An arginine on one of the target's helices offers the starting binder both a charge to pair with and a partner for hydrogen bonds. It belongs to an arginine-rich surface on a bacterial RNA-binding protein, of which the sequence here may be a single domain.

Target: MRVDLLLKRLCILKSRTLAREACDRGKVFLNDKPARGSATVRSGDTIRLELGPRTLEIKTLMIPQGAVAKKNAPDYYDVIRDEREELD

Starting design, a 90-residue minibinder: GPSPEEINMALLEEELKEEEKFASDYKGEEGARKFAEDFVSQNSGLLKAAFKSEAGLEAFLRKVDAAKGLPPEKKEALKEALREFYRANQ

Predicted starting complex, target first:
């Protein structure tokens, strides 16, 4: 599955357009490499998002085959880390 | 209210319209095949639900043909992949 669609379906980002923009800005890493929105994600892949002061890193467990309800989205990945830097 | 079949078809049309916005990521003949493969793999659950019969498949193939955001090469690749998916899931 494309990383931009995955981030939307797992409710990590609000829209696929925002996910694509994050990829275009170098904010999304697939297995520690910057990912284009079209990059393919497979089960067991690690995704890191650098969202301003926040760093979210997840490991995919399952790849959704369609839309995912927000309450079920956490079943598809493990959170490796979710850290926030202090802002001045 | 709408039947399950109508709901599933409407959801597929929405997914197709969304994918049209990103079609330019796919270049050439190889890109058209990848576009089709990505669409089918990403929506396989919805496709299984919508394609209970050949009539459902044919209805969606008509929607693909009518998609103004897809060039002919991508339309043909997607239709081929959808037919293959339908046959494989009988």
């Amino acid at each position: 599955m494309r990383v931009d669609l995955l981030l939307k379906r797992l409710c990590i980002l609000k829209s696929r357009t925002l996910a694509r923009e994050a990829c275009d800005r170098g904010k999304v890493f697939l297995n520690d490499k910057p990912a284009r929105g079209s990059a393919t994600v497979r089960s067991g892949d690690t995704i890191r998002l650098e969202l301003g002061p926040r760093t979210l890193e997840i490991k995919t467990l399952m790849i959704p085959q369609g839309a995912v309800a927000k309450k079920n989205a956490p079943d598809y990945y493990d959170v490796i880390r979710d850290e926030r830097e202090e802002l001045d | 209210g709408p039947s399950p079949e109508e709901i599933n078809m409407a959801l597929l049309e929405e997914e197709l319209k969304e994918e049209e916005k990103f079609a330019s990521d796919y270049k050439g003949e190889e890109g058209a095949r990848k576009f089709a493969e990505d669409f089918v793999s990403q929506n396989s659950g919805l496709l299984k639900a919508a394609f209970k019969s050949e009539a459902g498949l044919e209805a969606f193939l008509r929607k693909v043909d009518a998609a103004k955001g897809l060039p002919p090469e991508k339309k043909e690749a997607l239709k081929e992949a959808l037919r293959e998916f339908y046959r494989a899931n009988q």

All structures and outcomes below are computed, and none comes from an experiment. Each candidate changes binder residues in the best design so far and is compared with that design.

Q: D25, in the binder's first helix, forms salt bridges with target R2 and R20, close to the like charge of target D4. What does D25→E do to predicted affinity?

A: It lowers it. The candidate has no reliable bound arrangement, so its contacts are unknown. Since the charge is unchanged, side-chain length may matter here.

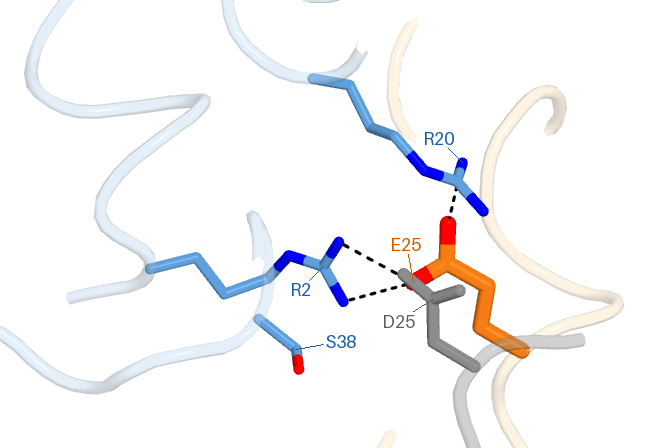
D25→E beside target R2, R20 and S38, with the old side chain gray, the new one orange and target residues blue. Each close-up shows one of several predicted models, with close polar atoms joined by dashes; the discussion ignores those that don't recur across predictions.

Q: E15, in the first helix, forms a salt bridge with target R9. Does E15→W do anything to modelled binding?

A: Yes, it weakens it, and the binder's placement becomes uncertain. Tryptophan is bulky and neutral, so the lost charge pair is a likely cause.

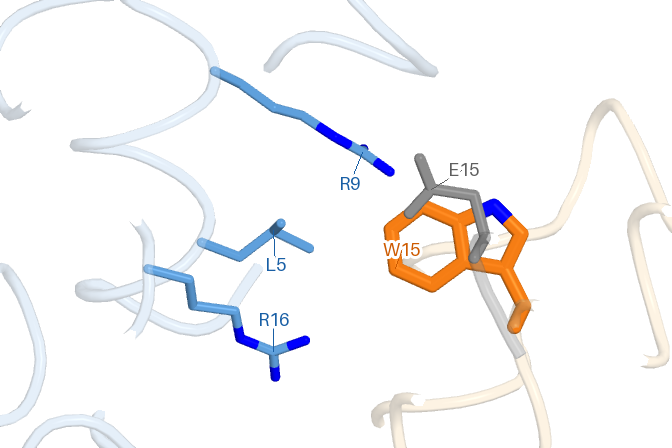
E15→W with target L5, R9 and R16.

Q: In the second helix, K34 grazes target S38 and T40, and D38 grazes target R2. Binder Q42 rests against target M1 and L5, hydrogen-bonds to the R2 backbone, and bonds to R9 through its own backbone. Is a candidate with K34→R, D38→S and Q42→I predicted to bind worse than the start?

A: Yes, far worse. No dependable complex emerges, and the blame cannot be assigned to any single change.

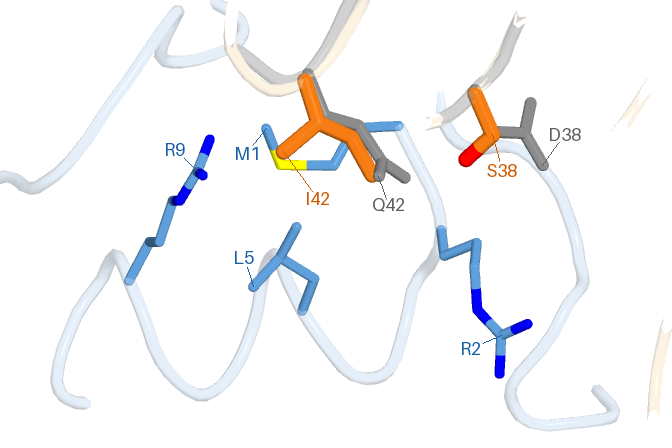
Q42→I and D38→S, overlaid on the earlier design's pose, with target M1, R2, L5 and R9.

Q: L46, in the second helix, only brushes target Q65. Would you expect L46→Q to loosen the binder's hold?

A: No, the predicted hold tightens greatly. Glutamine lies against target G66 and hydrogen-bonds to the backbone of A67. Its amide probably suits this loop's available backbone groups, with which a leucine side chain cannot bond. The change is carried forward.

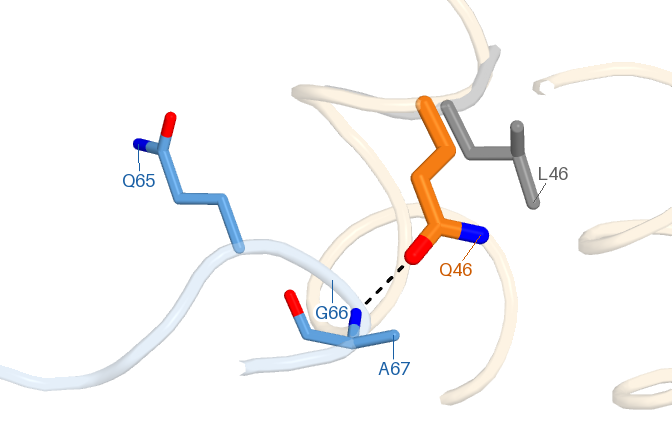
L46→Q with target Q65, G66 and A67.

Q: F22, in the first helix, leans on target R16 and R20. Binder D25 pairs with target R2 and R20, and S44, in the second helix, bonds backbone to backbone with target Q65. What do F22→A, D25→H and S44→R together do to computed affinity?

A: They lower it sharply, leaving no trustworthy pose. Removing a ring, removing an acid and adding positive charge could each hurt against a basic surface, but their effects are not separated here.

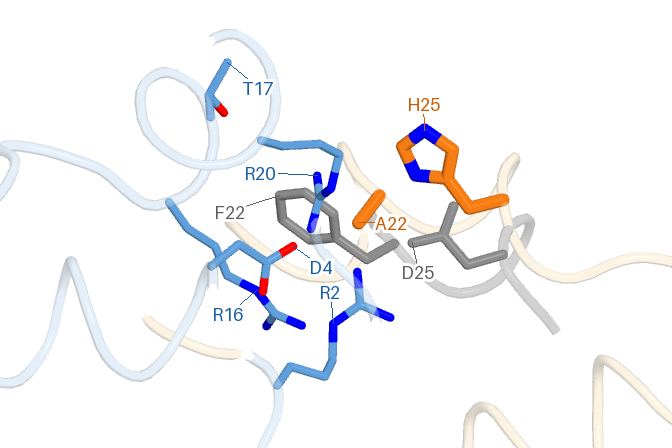
D25→H and F22→A with target R2, D4, R16, T17 and R20.

Q: Binder Q42 touches target M1 and L5 and hydrogen-bonds with R2 and R9. Does Q42→N affect predicted binding at all?

A: Yes, it weakens it. Asparagine keeps the contacts with target M1, L5 and R9 and adds a backbone bond to G66. However, the bond to the target's R2 backbone disappears, as does a hydrogen bond from binder Y26 to R2. Those losses may outweigh the gain.

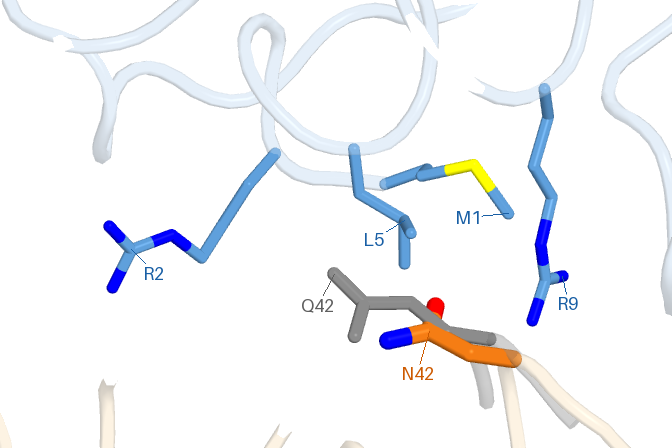
Q42→N with target M1, R2, L5 and R9.

Q: With Q46 in the binder, D25 presses against target R2 while pairing with R2 and R20. Is the D25→E candidate predicted to bind worse than the best design so far?

A: Yes, much worse. Glutamate retains the salt bridges and avoids target D4, but no longer nestles against R2. The shorter aspartate seems to provide a fit that charge alone does not.

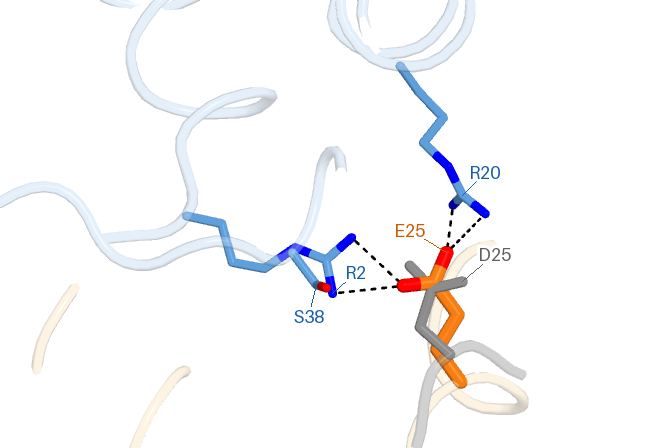
D25→E with target R2, R20 and S38.

Q: L11, in the first helix, has no lasting contact with the target. Binder S44 bonds to the backbone of target Q65, and binder Q46 meets target G66 and A67. Would you expect L11→F, S44→A and Q46→A to loosen the hold?

A: No, the modelled hold tightens. F11 settles against target R9, G66 and A67, while A44 and A46 bond backbone to backbone with target Q65. Binder E15 also gains a salt bridge with target K8. The ring may take over the surface that glutamine covered, though no change can be credited alone. All three are carried forward.

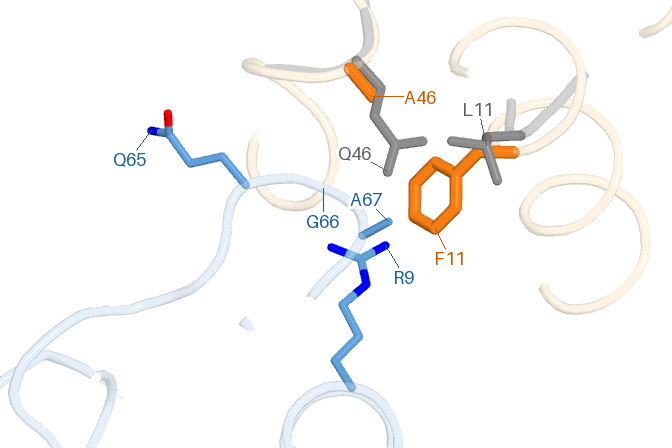
Q46→A and L11→F with target R9, Q65, G66 and A67.

Q: E18, in the first helix, forms a salt bridge with target K8 and lies against R16. What does E18→R do to predicted affinity?

A: It lowers it steeply, and the binder cannot be placed with confidence. Reversing the charge probably turns attraction to these basic residues into repulsion.

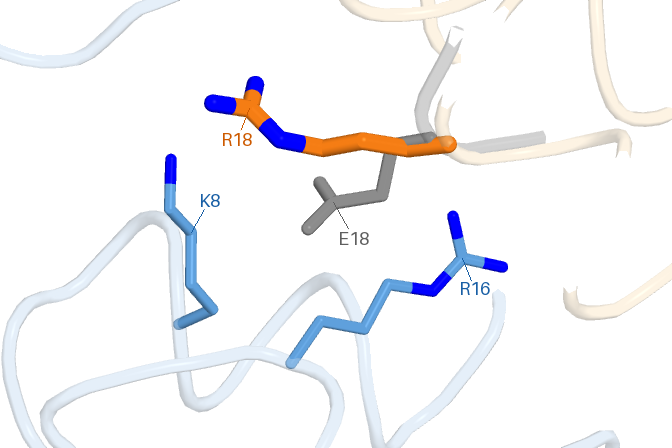
E18→R with target K8 and R16.

Q: Binder D25 still pairs with target R2 and R20. Does D25→L do anything to computed binding?

A: Yes, it weakens it greatly, and no convincing pose is found. Leucine resembles aspartate in shape but cannot form salt bridges, which suggests that charge matters here as well as length.

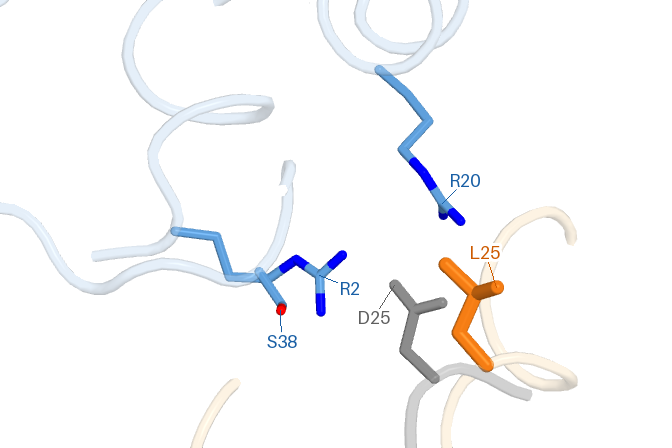
D25→L with target R2, R20 and S38.

Q: Binder F22 rests on target R16 and R20. Is the F22→L candidate predicted to bind worse than the best design so far?

A: Yes, far worse, with its position on the target unresolved. A flat aromatic ring can lie along arginine side chains, and being hydrophobic is apparently no substitute.

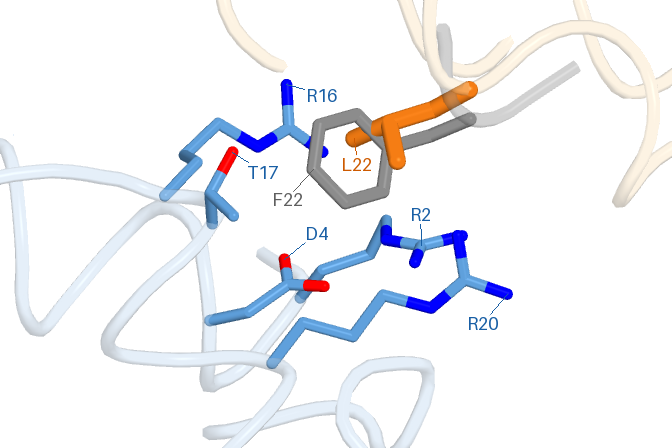
F22→L with target R2, D4, R16, T17 and R20.

Q: Would you expect F22→V, at the same contact with target R16 and R20, to loosen the hold?

A: Yes, the predicted hold loosens greatly. Yet valine touches target R2, R16 and R20, and the backbone of binder K21 gains a hydrogen bond to R20. These contacts do not explain the result, though a lost attraction between the ring and the positive charges might.

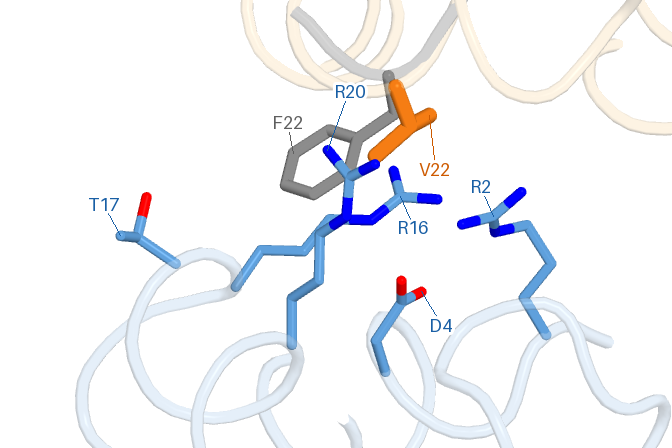
F22→V with target R2, D4, R16, T17 and R20.

Q: Binder E18 pairs with target K8 and touches R16. What does E18→A do to modelled affinity?

A: It lowers it. Alanine makes no consistent contact, and binder E15 also loses its bridge to target K8. The drop is smaller than with arginine, as would be expected if removing an attraction costs less than reversing it.

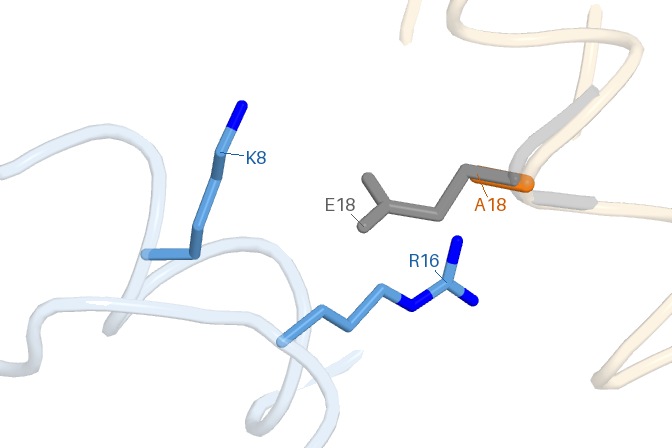
E18→A with target K8 and R16.

Q: Binder Q42 contacts target M1, L5 and R2, and its backbone bonds to R9. Does Q42→A make any difference to predicted binding?

A: Yes, it strengthens it. Only the backbone bond to target R9 remains, so the contacts do not account for the gain. Alanine favors helices and asparagine does so poorly, which could explain their opposite outcomes. The change is carried forward.

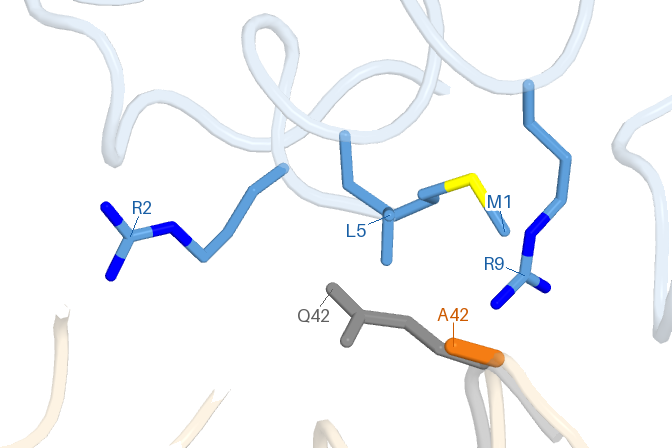
Q42→A with target M1, R2, L5 and R9.

Q: Binder F11 covers target R9, G66 and A67, binder F22 meets target R16 and R20, and binder A44 bonds to the backbone of target Q65. Is a candidate with F11→W, F22→Q and A44→N computed to bind worse than the best design so far?

A: Yes, much worse. W11 and N44 keep their predecessors' partners, while Q22 leaves target R16, touches R2 and hydrogen-bonds to R20. Despite some new contacts elsewhere, binder E18 loses its bridge to target K8, and binder A46 its bond to target Q65. Losing the ring at 22 is a plausible cause, but is not isolated here.

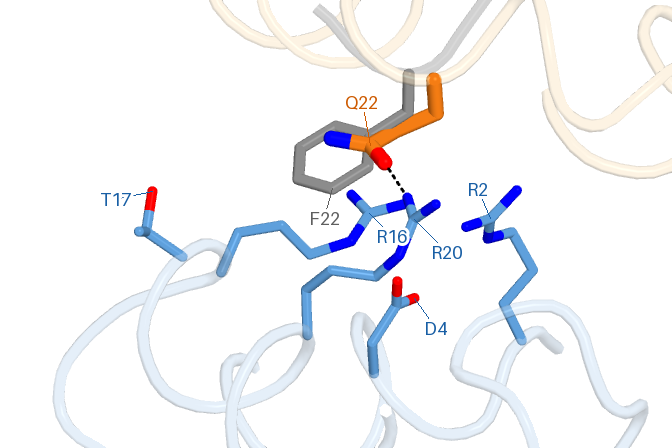
F22→Q with target R2, D4, R16, T17 and R20.

Q: Binder F11 lies on target R9, G66 and A67, first-helix E19 pairs with target R16, and binder A46 bonds to the backbone of target Q65. Would you expect F11→I, E19→T and A46→P to loosen the hold?

A: Yes, the computed hold is far looser. I11 makes no stable contact, T19 scarcely reaches target R16, and binder E15 loses its bridge to target K8. P46 touches target G66 but, lacking a backbone NH, cannot donate a hydrogen bond to Q65. Any of these losses could contribute.

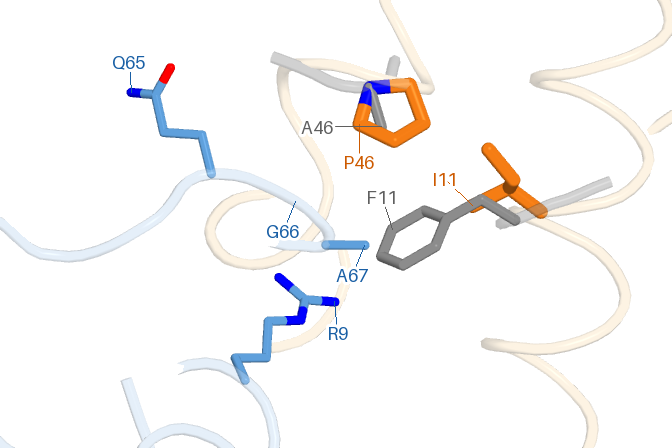
F11→I and A46→P with target R9, Q65, G66 and A67.

Q: Binder A42 bonds to target R9 through its backbone. What does A42→M do to predicted affinity?

A: It lowers it sharply. Without a reliable pose, there are no contacts to explain why. Methionine also suits helices, so helix preference cannot be the whole story, and its bulk may crowd the interface.

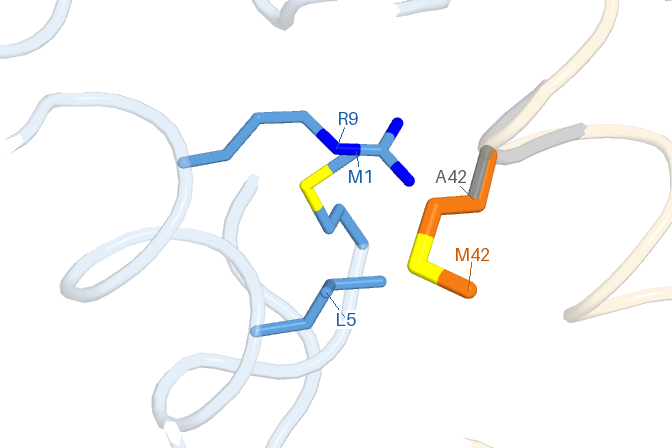
A42→M, overlaid on the earlier design's pose, with target M1, L5 and R9.

The best design overall carries L11→F, Q42→A, S44→A and L46→A. It is predicted to bind far better than the start, and its interface is modelled with confidence.

Final design: GPSPEEINMAFLEEELKEEEKFASDYKGEEGARKFAEDFVSANAGALKAAFKSEAGLEAFLRKVDAAKGLPPEKKEALKEALREFYRANQ

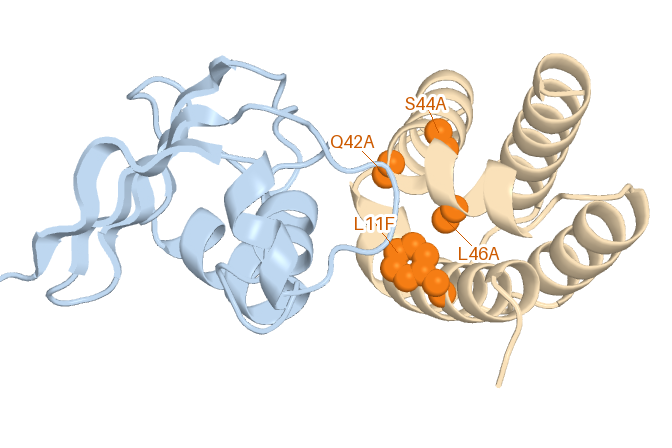
The final complex, with the target pale blue, the binder pale orange and the side chains that differ from the start as orange spheres.

Against this target, the predictions favor a first helix that presents acids and aromatic rings. Binder E15, E18 and E19 serve the target's K8, R9 and R16, while position 25 prefers aspartate for target R2 and R20, with neighboring binder Y26 also bonding to R2. Phenylalanine suits position 22, against target R16 and R20. It also appears to suit position 11, against target R9, G66 and A67, although that change is never tested alone.

On the second helix, the predictions favor small side chains and backbone hydrogen bonds. The binder's A42 backbone and N43 engage target R9, and its A44, G45 and A46 meet the backbone of target Q65. They argue against removing or reversing the interface acids, lengthening D25, replacing the F22 ring with an aliphatic side chain, or putting asparagine or methionine at 42, and, less certainly, against proline at 46.